# Substitutions in a minibinder against an Hpt domain

The starting design is a helical, 89-residue minibinder with no well-defined position on its target, an Hpt domain-containing protein from Enterobacterales. All structures and binding effects described here are computed, not measured in a laboratory.

Target sequence: TQRLYTESSAGDFAALAQTAHRLKGVFAMLNLVPGKQLCETLEHLIREKDATAIEKYISDIDVYVKSLL

Starting design: MSEAELEAFEREFARAYENFESMSDEEYKRRIRELAAVLGLDEDKVDDFLDSLDEYTFSERRAAFDLAFRLAIRRAREELAARRSGASQ

Predicted starting complex, target first:
């Protein structure tokens, strides 16, 4: 999740999309549906280049992961 | 699955994390399959995930392994607790 913040700050949407896709795969394998859906939404927002929404969803993903850990 | 087995997996994960670059992809895949079997996860989804990792860079693959281990261990602990609040099976 730290990589998501770093990539977002740099404006590197291609790297951000790769990281979001990877996280989606992990959540899908573990049947963690809320995390999977968050990553799917983040991937969509990256395509739209909606920077404000991207930051919100990165935060939501981080909160979700920390609630599990 | 017993708490002792889960603790053993956590110790191995911690050791692997400290020696991140020395652990092989085959070792990570084996550990993931073991945890998935404990959790009763869909083998097809597990295979799809593990096969997808071959397309990623080294650092992306290692980050995916780390996250998968951490979440799988936590999920296993939550399942044990949820089967009975405070009751060990």
């Amino acid at each position: 999740t730290q990589r998501l913040y770093t990539e977002s700050s740099a404006g590197d949407f291609a790297a951000l999309a790769q990281t979001a896709h990877r996280l989606k795969g992990v959540f899908a394998m573990l049947n963690l549906v809320p995390g999977k859906q968050l990553c799917e939404t983040l991937e969509h927002l990256i395509r739209e280049k909606d920077a404000t929404a991207i930051e919100k969803y990165i935060s939501d993903i981080d909160v979700y992961v920390k609630s599990l850990l | 699955m017993s708490e002792a087995e889960l603790e053993a997996f956590e110790r191995e994960f911690a050791r692997a994390y400290e020696n991140f670059e020395s652990m092989s992809d085959e070792e990570y895949k084996r550990r993931i399959r073991e945890l998935a079997a404990v959790l009763g996860l869909d083998e097809d989804k597990v295979d799809d995930f593990l096969d997808s990792l071959d397309e990623y860079t080294f650092s992306e693959r290692r980050a995916a392994f780390d996250l998968a281990f951490r979440l799988a261990i936590r999920r296993a602990r939550e399942e044990l607790a949820a089967r009975r609040s405070g009751a060990s099976q």

Each candidate is made from, and compared with, the template: the best design so far.

## F49Y+E60Y+A64M

Does F49Y+E60Y+A64M favour binding or disfavour it?

Prediction: Disfavours it. These substitutions enlarge side chains in binder helices 3 and 4. Neither design docks reliably, so contacts cannot explain the loss. The starting design remains the template.

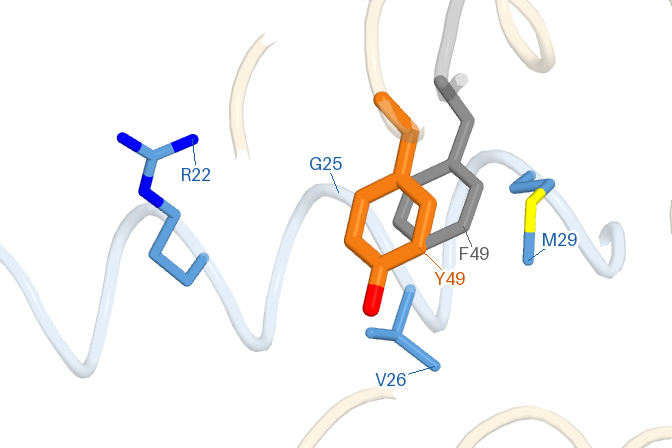
F49Y near target Arg22, Val26 and Met29, with the old side chain gray, the new one orange and target residues blue. Each close-up shows one of several predicted models, with close polar atoms joined by dashes; the text goes by what most predictions agree on, which may be fewer bonds.

## K45D+F69R

Is K45D+F69R tolerated without loss of affinity?

Prediction: Yes, and affinity even improves. The binder now takes a defined position. Its Asp45, a charge reversal in helix 3, grazes target Ala28 and Met29, while its Arg69 in helix 4 finds no lasting partner. Either substitution could be responsible, and both enter the template.

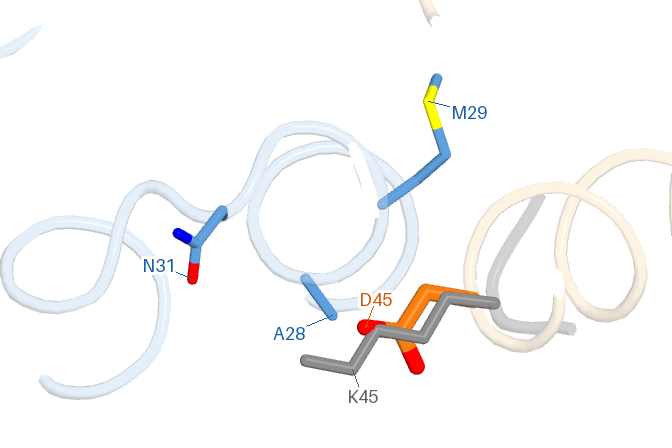
K45D beside target Ala28, Met29 and Asn31.

## L41A+L71Q

What's the likely effect of L41A+L71Q?

Prediction: Likely no real change. The binder's loop residue Leu41 rests on target Met29 and Leu30, whereas Ala41 meets target Asn31. In helix 4, Gln71 keeps leucine's contact with target Leu32 and hydrogen-bonds to the target's Leu68 backbone.

Binder Ile32 and Leu39 take over packing on Met29 and Leu30, and the Leu39 backbone bonds to Asn31, perhaps compensating for the smaller alanine. The template stays.

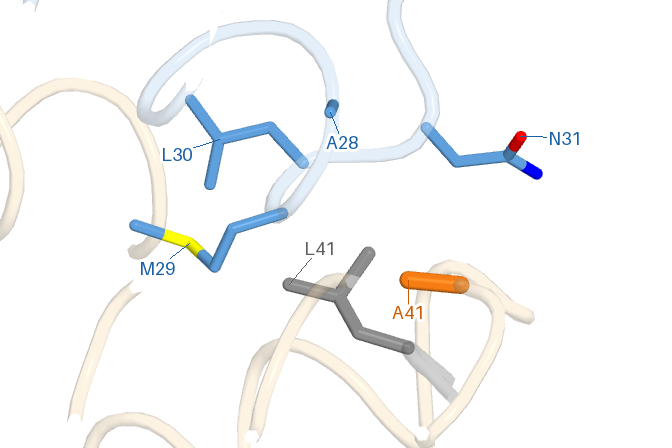
L41A beside target Met29, Leu30 and Asn31.

## L39M+L41Q+E55T

Is this a worse binder than the template after L39M+L41Q+E55T?

Prediction: No, it binds about the same. Met39 in helix 2 engages target Leu30 more fully than leucine, and its backbone bonds to target Asn31. Binder Gln41 keeps target Met29, trades Leu30 for Asn31 and hydrogen-bonds to the Ala28 backbone. Position 55 in helix 3 still only brushes target Arg22.

Other packing shifts too, with binder Ile32 replacing Val46 against Met29. Gains and losses may cancel, and the template is kept.

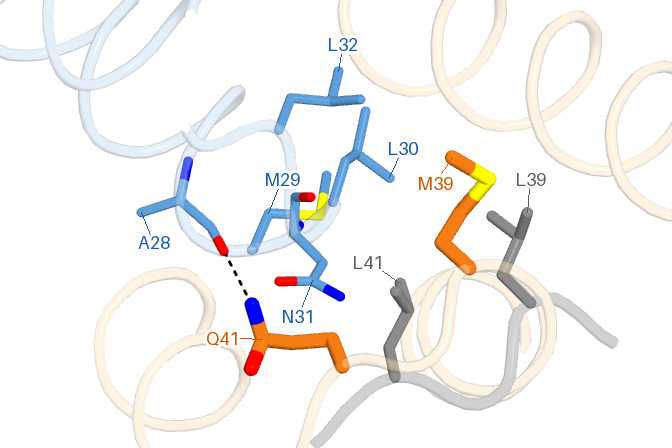
L41Q and L39M along target Ala28 to Leu32.

## L41F+A68L

What happens to target binding when the binder carries L41F+A68L?

Prediction: Binding probably deteriorates sharply. In the template, Leu41 covers target Met29 and Leu30, and Ala68 in helix 4 just reaches Leu30. With both enlarged, the binder has no reliable placement, possibly through crowding. The candidate is dropped.

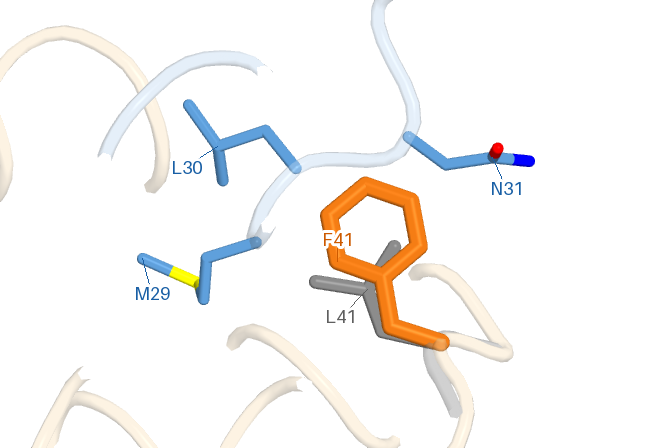
L41F, overlaid on the template's pose, near target Met29, Leu30 and Asn31.

## L67E+A68V

Does L67E+A68V favour binding or disfavour it?

Prediction: Strongly disfavours it. Binder Leu67 in helix 4 lies against target Leu30, with Ala68 alongside, but the candidate no longer docks clearly. Burying a carboxylate against leucine is probably costly, and the branched valine may also fit poorly. The template stands.

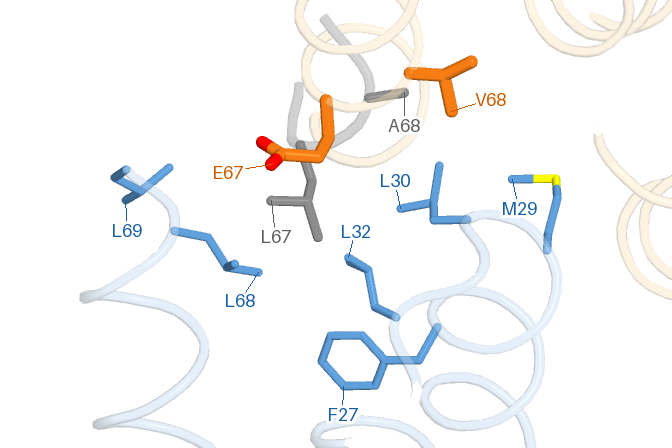
L67E and A68V near target Phe27, Leu30 and Leu32.

## S2N+T57P

Is S2N+T57P tolerated without loss of affinity?

Prediction: Yes, affinity even rises. The binder's loop residue Thr57 skims target Arg3 and Arg22, whereas Pro57 settles against Arg22, and binder Ser59 gains a hydrogen bond to Arg3. Position 2 stays off the interface. Proline may stiffen the loop usefully, though its effect is not isolated. Both substitutions carry forward.

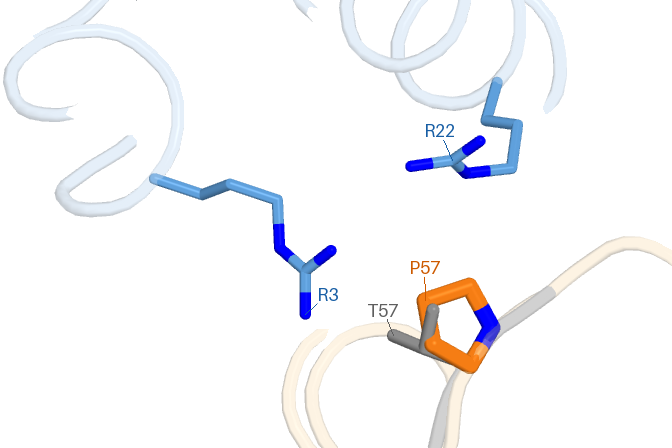
T57P beside target Arg3 and Arg22.

## E60D+R74K

What's the likely effect of E60D+R74K?

Prediction: Likely a large loss in binding. In the template's helix 4, Glu60 forms salt bridges with target Arg3 and Arg22, and Arg74 hydrogen-bonds to the target's Leu68 backbone. The candidate has no dependable pose. Both substitutions preserve charge but shorten reach, suggesting that charge alone is insufficient. The template is unchanged.

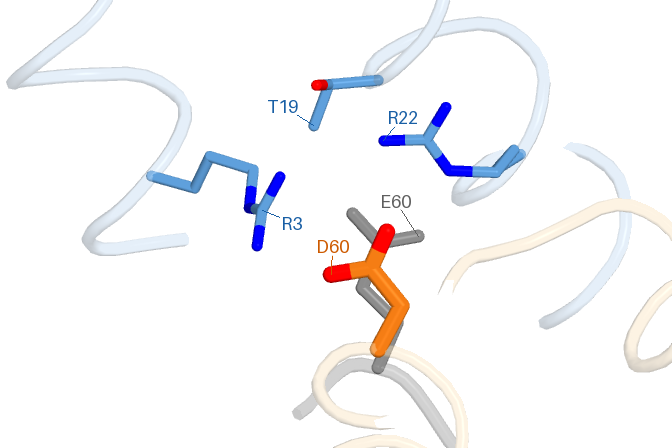
E60D, overlaid on the template's pose, near target Arg3, Thr19 and Arg22.

## A63G+R74K

Does A63G+R74K make a worse binder than the template?

Prediction: No, it binds better. Position 63 in helix 4 has no stable target contact either way, and Lys74 only grazes target Leu68 where arginine made a hydrogen bond, so the contacts do not explain the gain. This candidate becomes the template. Its tolerance of Lys74 points to E60D as the likelier cause of the previous loss.

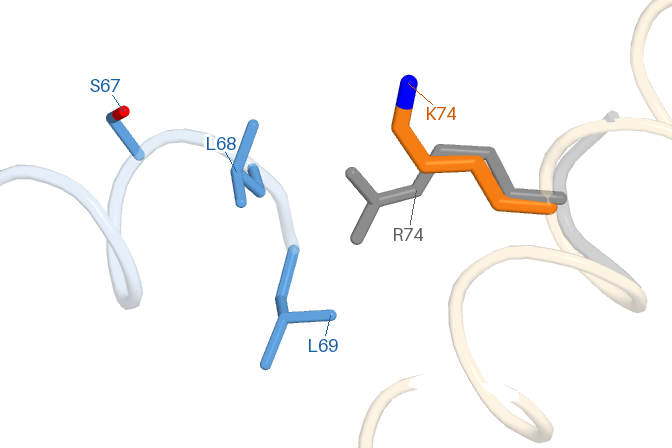
R74K beside target Ser67, Leu68 and Leu69.

## S59D+E79R

What happens to binding when the binder carries S59D+E79R?

Prediction: Binding probably improves. In helix 4, Asp59 turns serine's hydrogen bond with target Arg3 into a salt bridge, and binder Pro57 now also leans on Arg3. Position 79 stays out of contact, so the charge pairing is a plausible but unproven explanation. Both substitutions join the template.

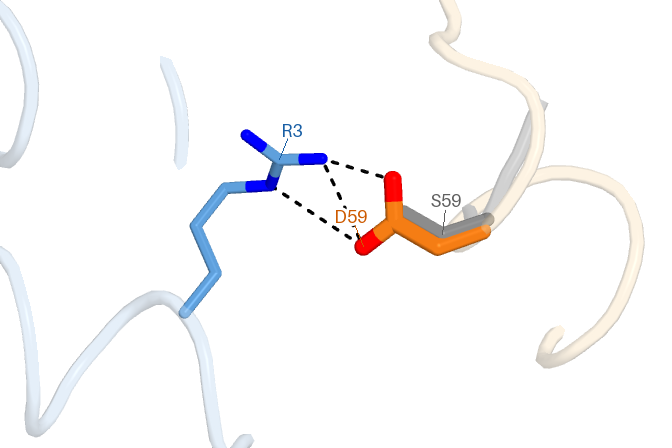
S59D beside target Arg3.

## F13H+Y17A

Does F13H+Y17A favour binding or disfavour it?

Prediction: Disfavours it. Neither helix 1 position holds the target, before or after. The original aromatic side chains may instead support the binder's own fold, and the template keeps them.

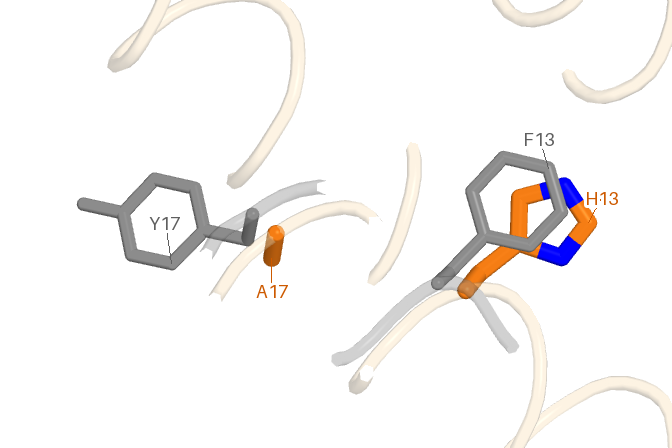
F13H and Y17A, with no target residue close enough to draw.

## F58H+R62K

Is F58H+R62K tolerated without loss of affinity?

Prediction: Yes, with affinity essentially unchanged. Both helix 4 positions remain outside the interface, which may explain the tolerance. Binder Lys74 picks up a hydrogen bond to the target's Leu68 backbone without evident benefit. The template stays.

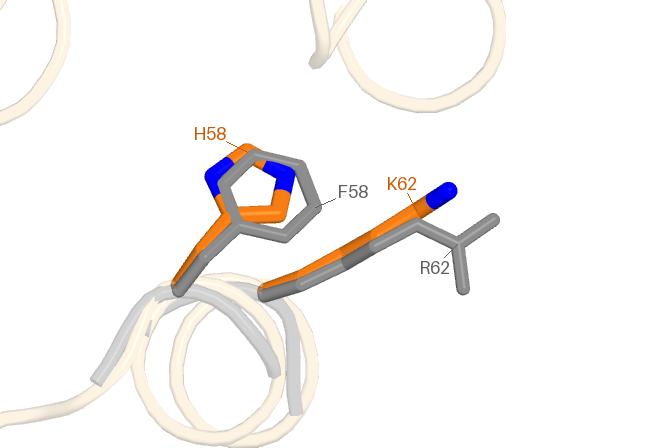
F58H and R62K, with no target residue nearby.

## Y17A+I73V

What's the likely effect of Y17A+I73V?

Prediction: Likely a steep loss in binding. Neither Tyr17 in helix 1 nor Ile73 in helix 4 steadily touches the target, yet trimming both leaves the docking uncertain. Weakened packing within the binder is one possible reason. The candidate is set aside.

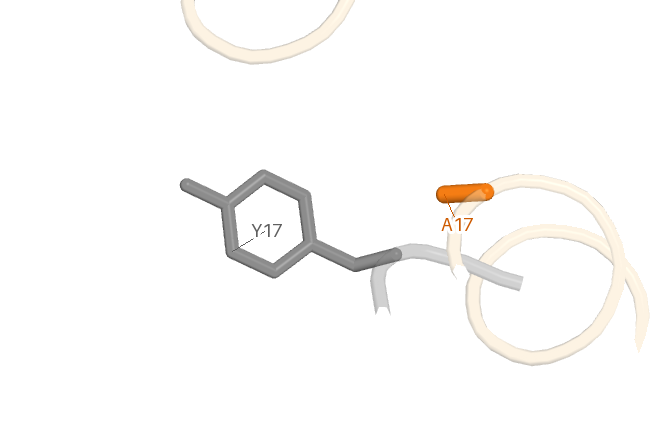
Y17A, with no target residue in drawing range.

## Y17A+S22Q

Is this a worse binder than the template after Y17A+S22Q?

Prediction: Yes, it binds worse. Both helix 1 positions stay off the target, and added packing of binder Leu71 on target Leu32 does not explain a loss. Y17A has now fared badly with three different partners, suggesting a structural role for the tyrosine. The template is retained.

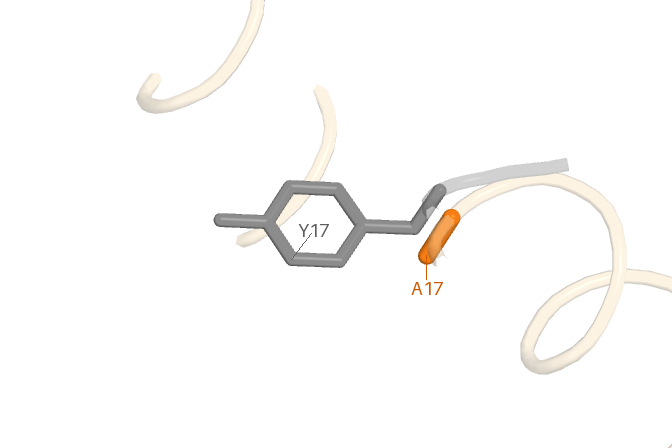
Y17A, shown without target residues because none is close.

## Y56H+D59Q

What happens to binding when the binder carries Y56H+D59Q?

Prediction: Binding probably deteriorates greatly. The binder's loop residue Tyr56 lies against target Arg22 and Val26 and hydrogen-bonds to the Arg22 backbone. The shorter His56 keeps only the Arg22 packing, while neutral Gln59 loses the salt bridge to target Arg3. Either loss could matter, and neither substitution is kept.

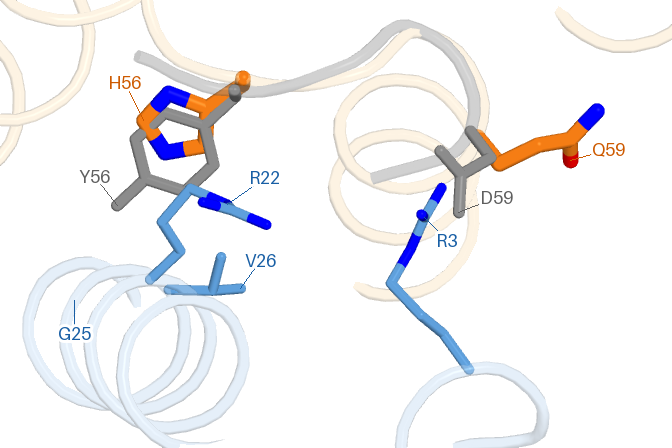
Y56H and D59Q near target Arg3, Arg22 and Val26.

## S22Q+G40E+D54P

Does S22Q+G40E+D54P favour binding or disfavour it?

Prediction: Favours it. These binder positions, in helix 1, a loop and helix 3 respectively, make no persistent target contact in either design. The gain may be indirect, perhaps through the shape of the binding loops. All three substitutions enter the template.

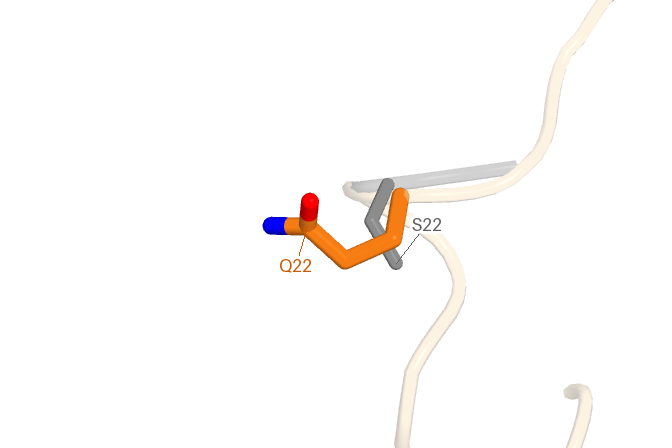
S22Q, with no target residue near enough to show.

## Y56V+L67V

Is Y56V+L67V tolerated without loss of affinity?

Prediction: No, much affinity is lost. Binder Val56 scarcely reaches target Arg22, giving up tyrosine's backbone hydrogen bond and its contact with target Val26. Binder Glu60 also stops packing against Arg22, although binder Phe49 now meets Val26.

Val67 still touches target Leu30, as leucine does, so the missing tyrosine is the likelier cause. The template stands.

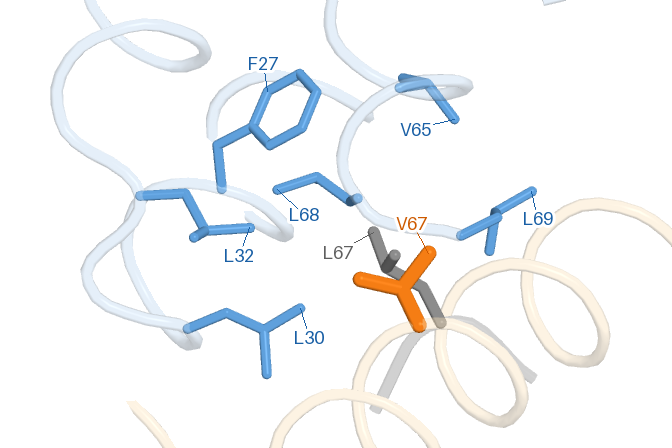
L67V near target Phe27, Leu30 and Leu68.

## L41K+D59S+L71N

What's the likely effect of L41K+D59S+L71N?

Prediction: Likely a major loss in binding. Binder Lys41 keeps target Met29 and Leu30, adds Asn31 and bonds to the Ala28 backbone, but brings a charge to a largely nonpolar patch. Ser59 reduces the salt bridge with target Arg3 to a hydrogen bond. Asn71 only skims target Leu32 and Leu68, although binder Leu67 gains contact with the latter.

Weaker charge pairing and poorer hydrophobic cover may outweigh the additions. The candidate is dropped.

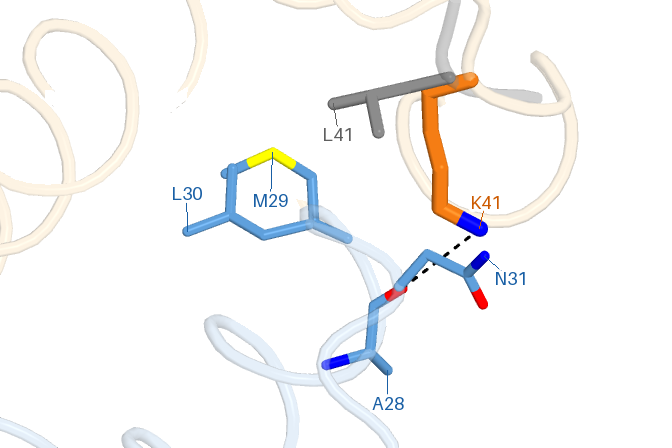
L41K beside target Ala28 to Asn31.

## The final design

The best design is the template formed by S22Q+G40E+D54P, which also carries K45D+F69R, S2N+T57P, A63G+R74K and S59D+E79R. It is predicted to bind far better than the start, with a confidently modelled interface.

Final sequence: MNEAELEAFEREFARAYENFEQMSDEEYKRRIRELAAVLELDEDDVDDFLDSLPEYPFDERRGAFDLARRLAIKRARERLAARRSGASQ

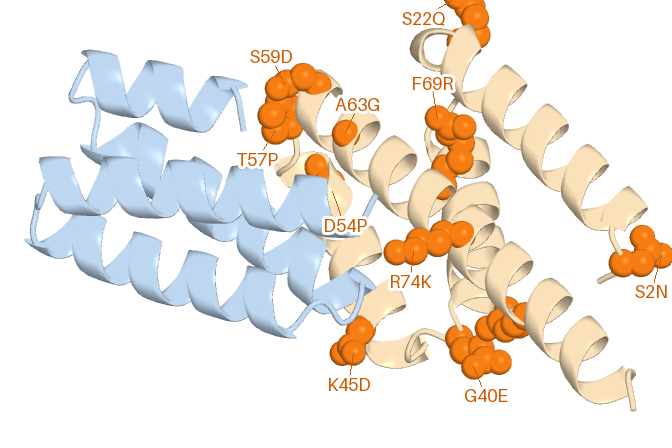
The final complex, with the target pale blue, the binder pale orange and side chains that differ from the start as orange spheres.

## What does this target want from a binder?

At target Arg3 and Arg22, the predictions favour acidic partners: binder Asp59 for Arg3, and the longer Glu60 to reach both. Beside them, binder Pro57 rests on the arginines, while Tyr56 spans target Arg22 and Val26 and bonds to the backbone.

Elsewhere they favour fitted nonpolar side chains. Binder Leu41, Val46 and Phe49 cover target Met29, binder Leu41 and Leu67 cover target Leu30, and binder Ala64 and Leu71 meet target Val26 and Leu32 respectively. Position 41 also accepts alanine or glutamine in candidates whose neighbouring residues repack. At the target's C-terminal end, long basic side chains complete the interface, with binder Arg70 against Leu69 and Lys74 bonding to the Leu68 backbone.

The predictions disfavour candidates that shrink binder Tyr56 or Glu60, neutralise Asp59, charge position 67, enlarge Ala68 or remove Tyr17, even though that tyrosine lies outside the interface. Because every candidate combines substitutions, each single-position preference remains an inference.